Recognition of the repressor CzrA by a designed nanobody

CzrA is a bacterial transcriptional repressor of the helix-turn-helix type. The site considered here spanned helices, strands and their connecting loops, and presented many acidic side chains interspersed with basic and nonpolar ones.

Target sequence: MEKNTQNHTIETEIDTEVLTRVAQTFKILGDPTRIRILKLLSKEELSVNEIVERLDLKQSNVSQQLKSLKNVQLVKYRREGTTAYYTYDDDHVITTLEEMIDHVSHS

Starting nanobody: QLQLVESGGGLVQAGGSMRLSCAASGSIRYLVMGWHRQAPGKQRELVAAIFDDETNYDDSVKGRFTISRDNTKNTVYLQMNSLKVEDTAVYYCARSRGLRRPTADYWGQGTQVTVSS

Backbone model:
């Protein structure tokens, strides 16, 4: 019987489905344009047209980015009349983004 | 969601001052926080919001009210000076969706402020 003291694999207790979802979420977040959109939404609830105006992007690009973000639950929206207004999905999303920005800013 | 608990309300004479506190059950460091109020028979309205060092005030309270926060205590404050009878309302601490568009994700239970003439 052998002790495995040098090649210890750190056991993860995270459910496999959760692990997959977290990895997918970080892949989607790993884009400068999506980060710019999320950072803007951390301060304001905005429509697609307002995001287009603030970031000087094409409407089709912003719409596609918001779909990607929504699919991994990084943003949500509500409707007011015919206009959809977007925001971050919950407090965890904003806290995670801002902590990473702070980390990079100190380096 | 954070639990938000307001305190500091009560009765005050017109021209007086009062400070409201909102204790959050966790970190508010990166969040937009705000104060709203609802007078009898009226809809709830934004009073003030804060994000980091940026603030937004309703015109009716500019120069009289100051929103601030202490991230180490997870607490948001509303300093109310030169109070008027029209400031009488239930005041709610809120987790706001944005600094300039004053919708909220969730609220505290509220604290009554009554300004007597």
């Amino acid at each position: 019987m052998e002790k495995n003291t040098q090649n210890h694999t750190i056991e993860t207790e995270i459910d496999t489905e959760v692990l997959t979802r977290v990895a997918q979420t970080f892949k989607i977040l790993g884009d400068p344009t999506r980060i710019r959109i999320l950072k803007l939404l951390s301060k304001e609830e905005l429509s697609v047209n307002e995001i287009v105006e603030r970031l000087d992007l094409k409407q089709s690009n912003v719409s596609q980015q918001l779909k990607s973000l929504k699919n991994v639950q990084l943003v949500k929206y509500r409707r007011e009349g015919t206009t959809a207004y977007y925001t971050y999905d919950d407090d965890h999303v904003i806290t995670t983004l801002e902590e990473m920005i702070d980390h990079v800013s100190h380096s | 969601q954070l639990q938000l608990v307001e305190s500091g309300g009560g009765l005050v004479q017109a021209g007086g001052s009062m400070r409201l506190s909102c204790a959050a059950s966790g970190s508010i460091r990166y969040l937009v926080m705000g104060w709203h109020r609802q007078a009898p028979g009226k809809q709830r309205e934004l009073v003030a919001a804060i994000f980091d060092d940026e603030t937004n005030y309703d015109d009716s309270v500019k120069g009289r009210f100051t929103i601030s926060r202490d991230n180490t205590k997870n607490t948001v404050y509303l300093q109310m000076n030169s109070l008027k009878v029209e400031d009488t309302a239930v005041y709610y601490c809120a987790r706001s969706r944005g600094l300039r568009r004053p919708t909220a994700d969730y609220w505290g239970q509220g604290t009554q402020v009554t300004v007597s003439s």

The nanobody's CDR1 lay along the target helix running from Asp91 to Asp102, CDR2 met the target's Lys43, and CDR3 reached across its Glu45 and Tyr88. Each variant was made from and compared with the template, the best design up to that point. All structures and binding effects were computed, and none was tested by experiment. Throughout, mutated residues belong to the nanobody and their contact partners to CzrA.

Tyr30Arg replaced a CDR1 ring that rested against the target's Thr95, Glu98, Glu99 and Asp102 and hydrogen-bonded to the last two. The mutation was predicted to diminish binding. The variant could not be placed reliably, but the result suggested that a flexible cation was a poor substitute for a ring, even on an acidic helix.

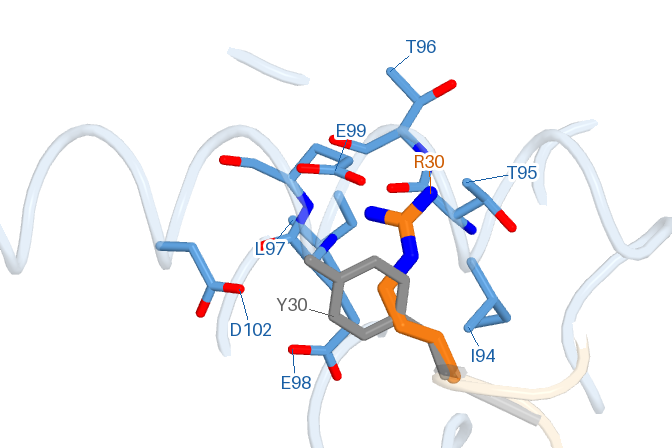
Tyr30Arg, laid onto the template's pose near target Glu98, Glu99 and Asp102, with the old side chain gray, the new one orange and target residues blue. Dashes in these pictures mark polar contacts in a single prediction; a bond that most other predictions lack is treated as absent in the text.

Arg95Trp, in CDR3, exchanged an arginine that formed a salt bridge with the target's Asp91 and both touched and hydrogen-bonded to Tyr88. The variant was inferior by the score, and its binding geometry was uncertain. Tryptophan offers a broad surface but no charge, so loss of the ion pair was a plausible cause.

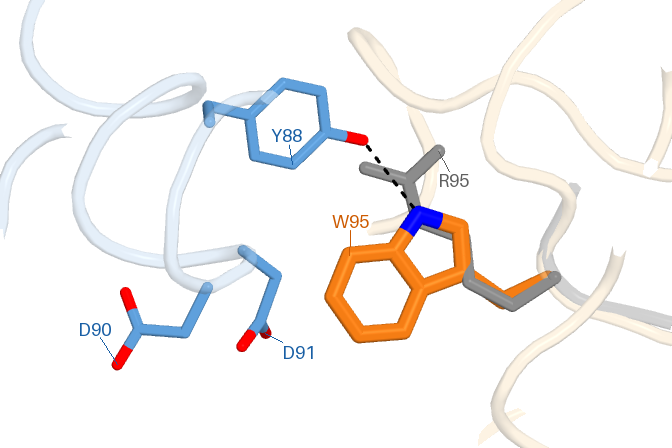
Arg95Trp beside target Tyr88, Asp90 and Asp91.

Asp105Val removed a CDR3 carboxylate that paired with the target's Lys76 and hydrogen-bonded to Tyr88, while lying near the like charge of Asp91. It was predicted to diminish binding greatly, and no dependable pose emerged. In this template, the polar contacts apparently outweighed any repulsion.

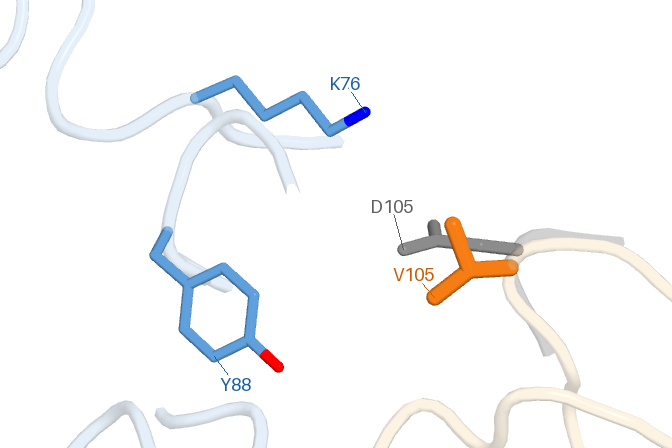
Asp105Val beside target Lys76 and Tyr88.

Phe51Tyr added a hydroxyl to a CDR2 ring that lay against the target's Lys43. This mutation was predicted to boost binding, and the variant became the template. Tyr51 kept the contact and gained hydrogen bonds to Lys39, Ser42 and Glu98, while the nanobody's Val32 also settled against Lys43. The hydroxyl probably reached polar partners at the edge of a ring that was already well seated.

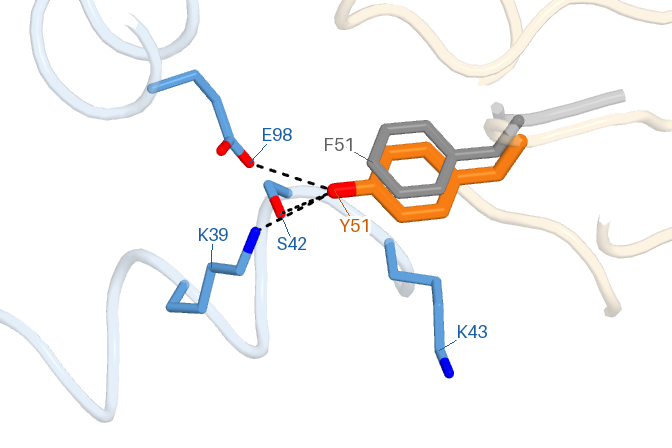
Phe51Tyr among target Lys39, Ser42, Lys43 and Glu98.

Arg97Pro/Arg100Phe/Tyr106His altered three CDR3 residues. Arg97 had formed a salt bridge with the target's Glu45 while lying near Lys76 and Arg78, the Arg100 backbone had hydrogen-bonded to Glu44, and Tyr106 to Asp91. The variant was far inferior by the score and lacked a trustworthy pose. Removing two positive charges or constraining the loop with proline could have been responsible, but the effects were not separable.

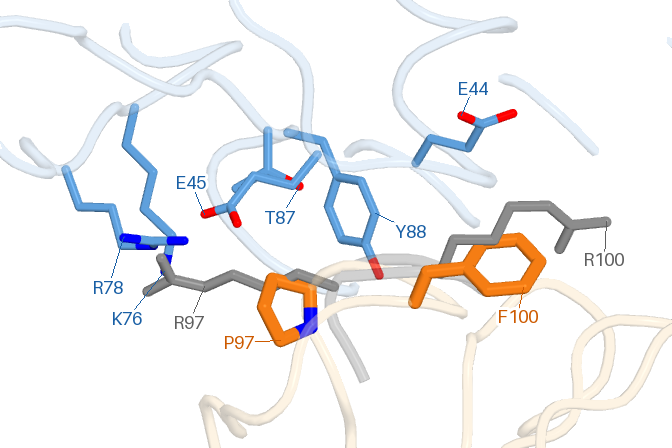
Arg97Pro and Arg100Phe near target Glu44, Glu45, Lys76 and Arg78.

Tyr30Phe/Met33Leu/Ser96Asp took the hydroxyl from the ring on the target's acidic helix. Met33 had no persistent partner, and Ser96 only grazed Tyr88. Predicted binding was essentially unchanged, and the template was retained. Phe30 still lay against Thr95, Glu98 and Glu99, without hydrogen bonds, and neither Leu33 nor Asp96 made a lasting contact. The nanobody's Arg29 gained a salt bridge to target Glu99. The ring seemed to matter more than its hydroxyl, although compensation among the changes was possible.

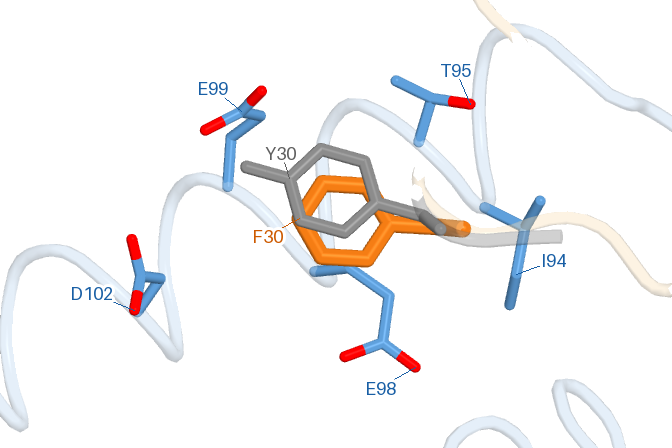
Tyr30Phe beside target Thr95, Glu98, Glu99 and Asp102.

Tyr30His put a smaller, more polar ring against the same stretch of helix. It was predicted to diminish binding. His30 still touched the target's Glu98 and hydrogen-bonded to Glu99, but no longer reached Thr95 or Asp102. A six-membered ring probably covered this surface better.

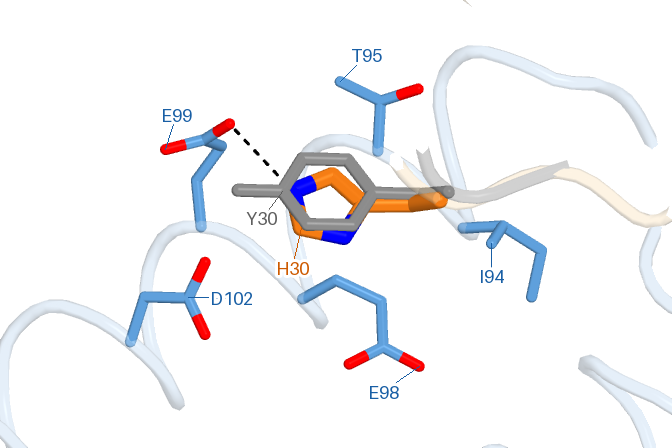
Tyr30His beside target Thr95, Glu98, Glu99 and Asp102.

Leu31Lys/Gly98Ser/Leu99Phe spanned CDR1 and CDR3. Leu31 had rested on the target's Asp91, Gly98 had skimmed Lys43, Glu44 and Glu45, and Leu99 had met Lys43 through packing and a hydrogen bond between backbones. The variant was inferior by the score. Lys31 stayed against Asp91 and hydrogen-bonded to Thr95, while Phe99 kept only the backbone bond. Among other shifts, the nanobody's Tyr51 lost its bond to target Lys39. Such losses may have outweighed the gains, though no single mutation could be blamed.

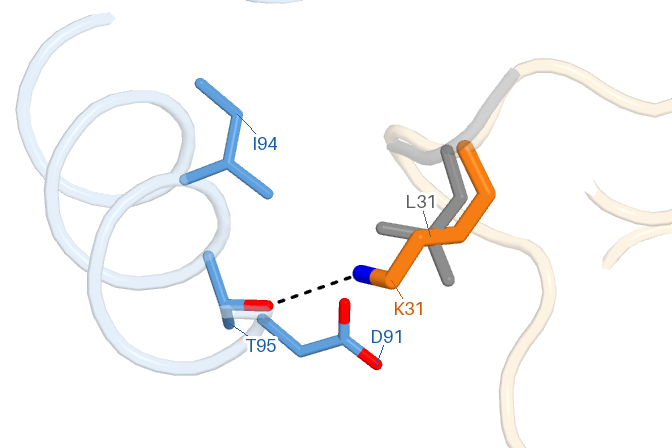
Leu31Lys near target Asp91, Ile94 and Thr95.

Tyr30Lys/Val32Leu/Tyr51Trp changed the ring on the acidic helix and two residues touching the target's Lys43, of which Tyr51 also bonded to Lys39, Ser42 and Glu98. The combination was predicted to diminish binding sharply, and its orientation was unresolved. Lysine removed the ring at position 30 and tryptophan lacked the hydroxyl at position 51, and either may have contributed.

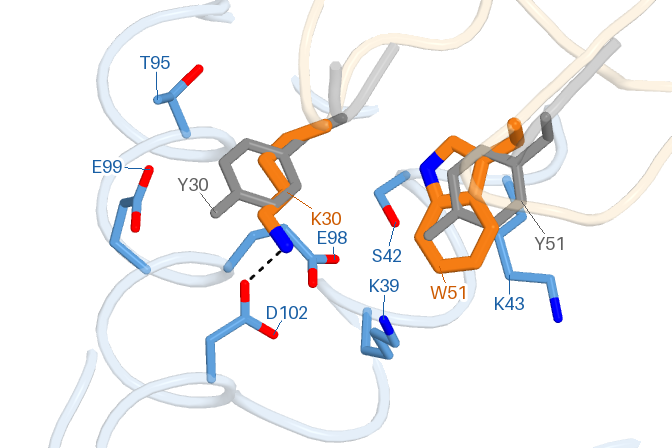
Tyr30Lys and Tyr51Trp with target Lys39, Ser42, Lys43, Glu98, Glu99 and Asp102.

Thr103Gln lengthened a CDR3 side chain that hydrogen-bonded to the target's Glu45 and leaned on Arg78. By the score, this variant was inferior. Gln103 kept the Arg78 contact but lost the bond to Glu45, while nearby loop residues gained contacts with Glu44 and Glu45. Threonine's short, branched side chain probably held its hydroxyl at a suitable distance.

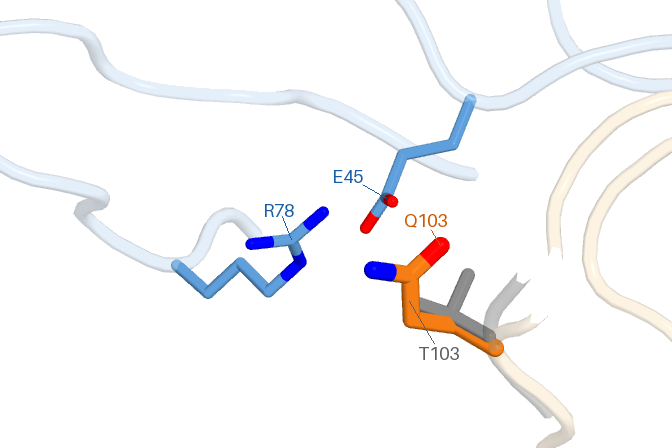
Thr103Gln beside target Glu45 and Arg78.

Arg95Ala truncated the arginine that engaged the target's Tyr88 and Asp91. It was predicted to diminish binding greatly, and the complex could not be modeled with confidence. Since both a large and a small neutral replacement had fared poorly, the charged guanidinium group appeared to be the important feature.

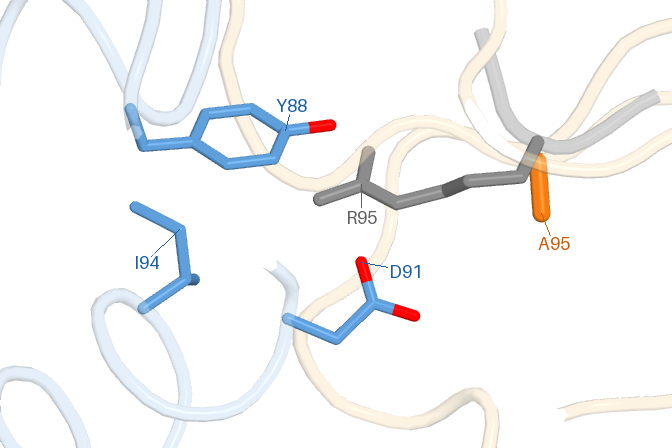
Arg95Ala, laid onto the template's pose near target Tyr88, Asp91 and Ile94.

Thr103Glu placed a carboxylate where threonine had contacted the target's Glu45 and Arg78. The variant proved far inferior by the score and gave no reliable geometry. Glutamate resembles glutamine in size, so the heavier penalty suggested repulsion from Glu45.

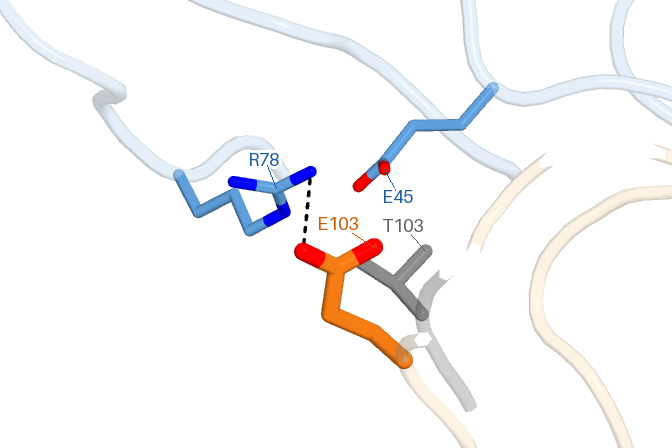
Thr103Glu beside target Glu45 and Arg78.

Leu31Lys, now made alone, replaced the leucine resting on the target's Asp91. It was predicted to diminish binding. Lys31 only brushed Asp91 and formed no salt bridge, and the nanobody's Tyr51, Arg95 and Thr103 lost interactions with target Lys39, Tyr88 and Glu45, respectively. The position seemed to call for nonpolar packing despite the neighboring acid.

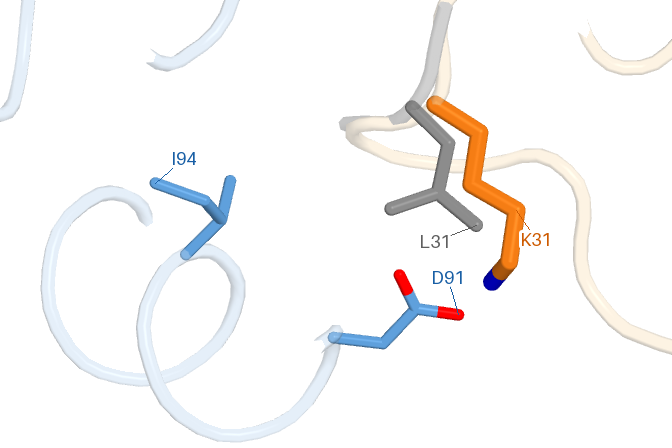
Leu31Lys near target Asp91 and Ile94.

Leu31Lys/Gly98Phe/Thr103Ser combined that mutation with changes to the glycine skimming the target's Lys43 to Glu45 and the threonine contacting Glu45 and Arg78. The result was inferior by the score. Phe98 lay against Glu44 and Glu45, but Lys31 made only glancing contacts and Ser103 had no stable partner. Because Leu31Lys was unfavorable alone, the effects of the other two remained unclear.

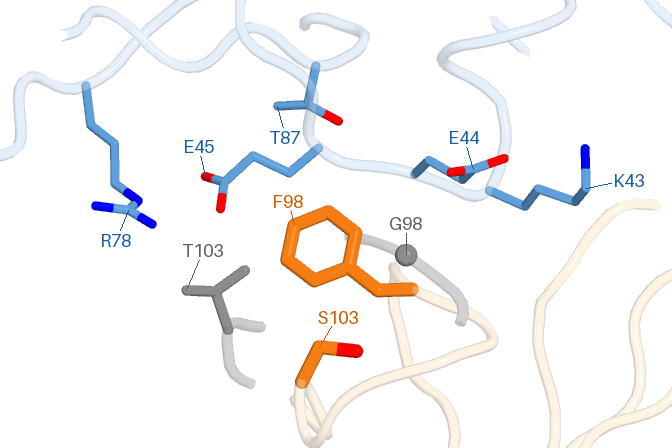
Gly98Phe and Thr103Ser near target Lys43, Glu44, Glu45 and Arg78.

Leu31Phe/Ser96Leu/Tyr106Phe changed the leucine on the target's Asp91, the serine grazing Tyr88 and the tyrosine hydrogen-bonded to Asp91. The set was predicted to boost binding greatly, and all three mutations entered the template. Phe31 spread across Tyr88, Asp91 and Ile94, whereas Leu96 and Phe106 touched the target only lightly. The nanobody's Arg95 gave up its contacts with Tyr88, while its Arg97 came to lie against that residue and bonded to the target backbone at Tyr88 and Asp89. Broader aromatic packing and this rearrangement were likely contributors, although no mutation was tested alone.

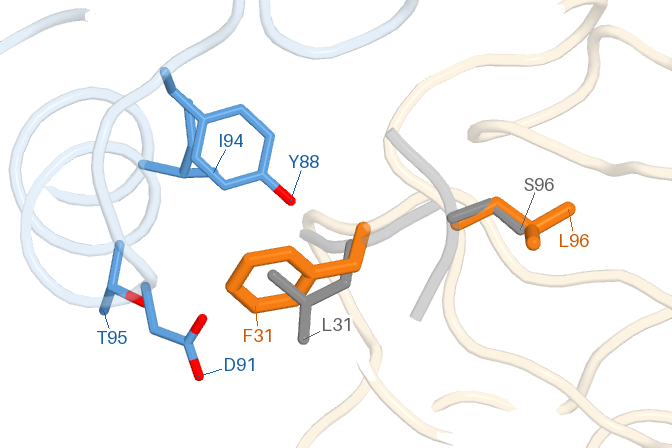
Leu31Phe and Ser96Leu near target Tyr88, Asp91, Ile94 and Thr95.

Arg97Asn shortened a side chain that now lay along the target's Glu45, Thr87 and Tyr88 and hydrogen-bonded to Thr87 and the backbone of Tyr88 and Asp89. The variant was far inferior by the score. Asn97 made only faint contact with Glu44, Glu45 and Thr87. Asparagine presumably lacked the reach to supply either the packing or the hydrogen bonds.

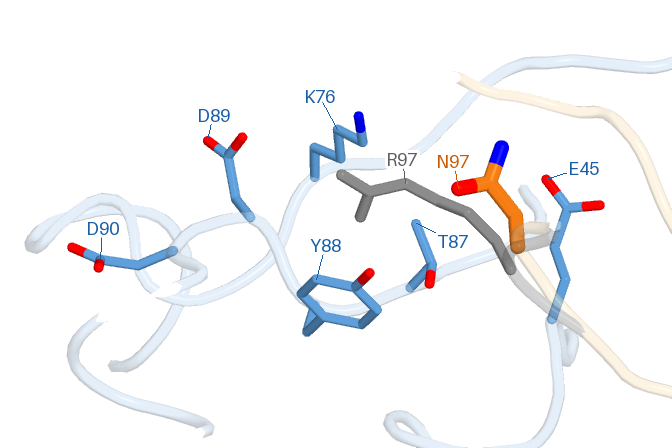
Arg97Asn among target Glu45, Thr87, Tyr88 and Asp89.

Arg29Val/Leu99Tyr/Thr103Glu replaced a CDR1 arginine paired with the target's Asp102, the leucine whose backbone bonded to Lys43, and the threonine now hydrogen-bonded to both Glu45 and Arg78. It was predicted to diminish binding severely. Val29 had no steady partner, while Tyr99 kept the backbone bond and rested against Lys43 and Glu44. Glu103 formed a salt bridge with Arg78 but sat close to Glu45 and Glu80. The lost ion pair at position 29 and the crowding of acids were plausible causes, the latter consistent with Thr103Glu alone.

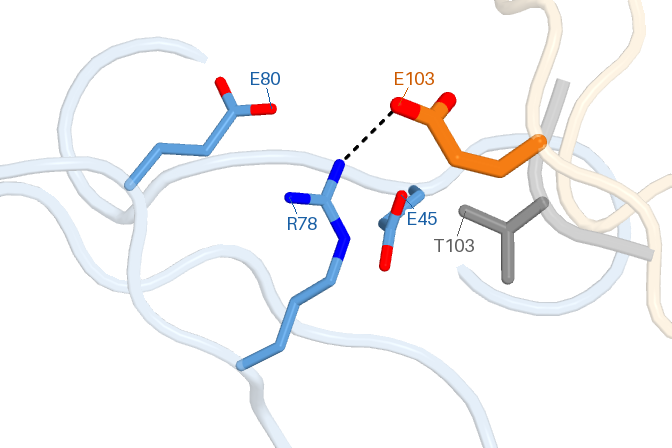
Thr103Glu near target Glu45, Arg78 and Glu80.

The best design overall was Leu31Phe/Phe51Tyr/Ser96Leu/Tyr106Phe. It was far superior to the starting nanobody by the score, and its interface was predicted with moderate confidence.

Final nanobody: QLQLVESGGGLVQAGGSMRLSCAASGSIRYFVMGWHRQAPGKQRELVAAIYDDETNYDDSVKGRFTISRDNTKNTVYLQMNSLKVEDTAVYYCARLRGLRRPTADFWGQGTQVTVSS

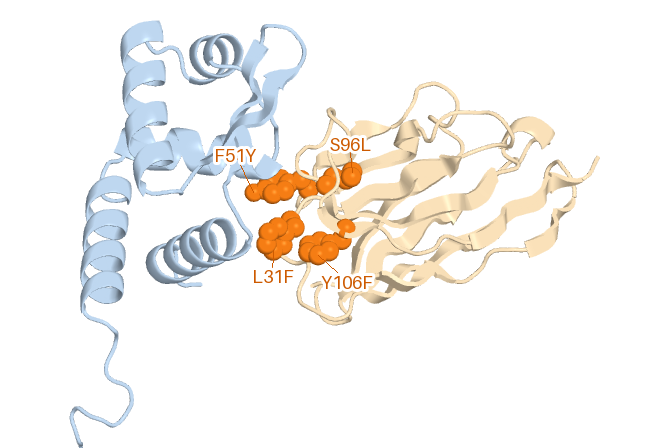
The final complex, with CzrA pale blue, the nanobody pale orange and the side chains that differ from the start as orange spheres.

Against CzrA, the predictions favored aromatic side chains at three nanobody positions. Position 30 suited tyrosine, or perhaps phenylalanine, lying on the target's Glu98 and Glu99. Position 51 suited tyrosine, whose hydroxyl could reach Lys39, Ser42 and Glu98. Phenylalanine at position 31 covered Tyr88, Asp91 and Ile94, though its benefit was seen only together with the nanobody's Leu96 and Phe106.

In CDR3, the predictions favored arginine at position 95 to pair with the target's Asp91, arginine at 97 to reach its backbone at Tyr88 and Asp89, and threonine at 103 beside Glu45 and Arg78. Aspartate was preferred to valine at 105, although its original bonds were absent from the final model. The changes to avoid were basic residues at 30 or 31, removal of either of those arginines, and a longer or acidic side chain at 103. On this acidic surface, a positive charge appeared useful only where its side chain also fitted.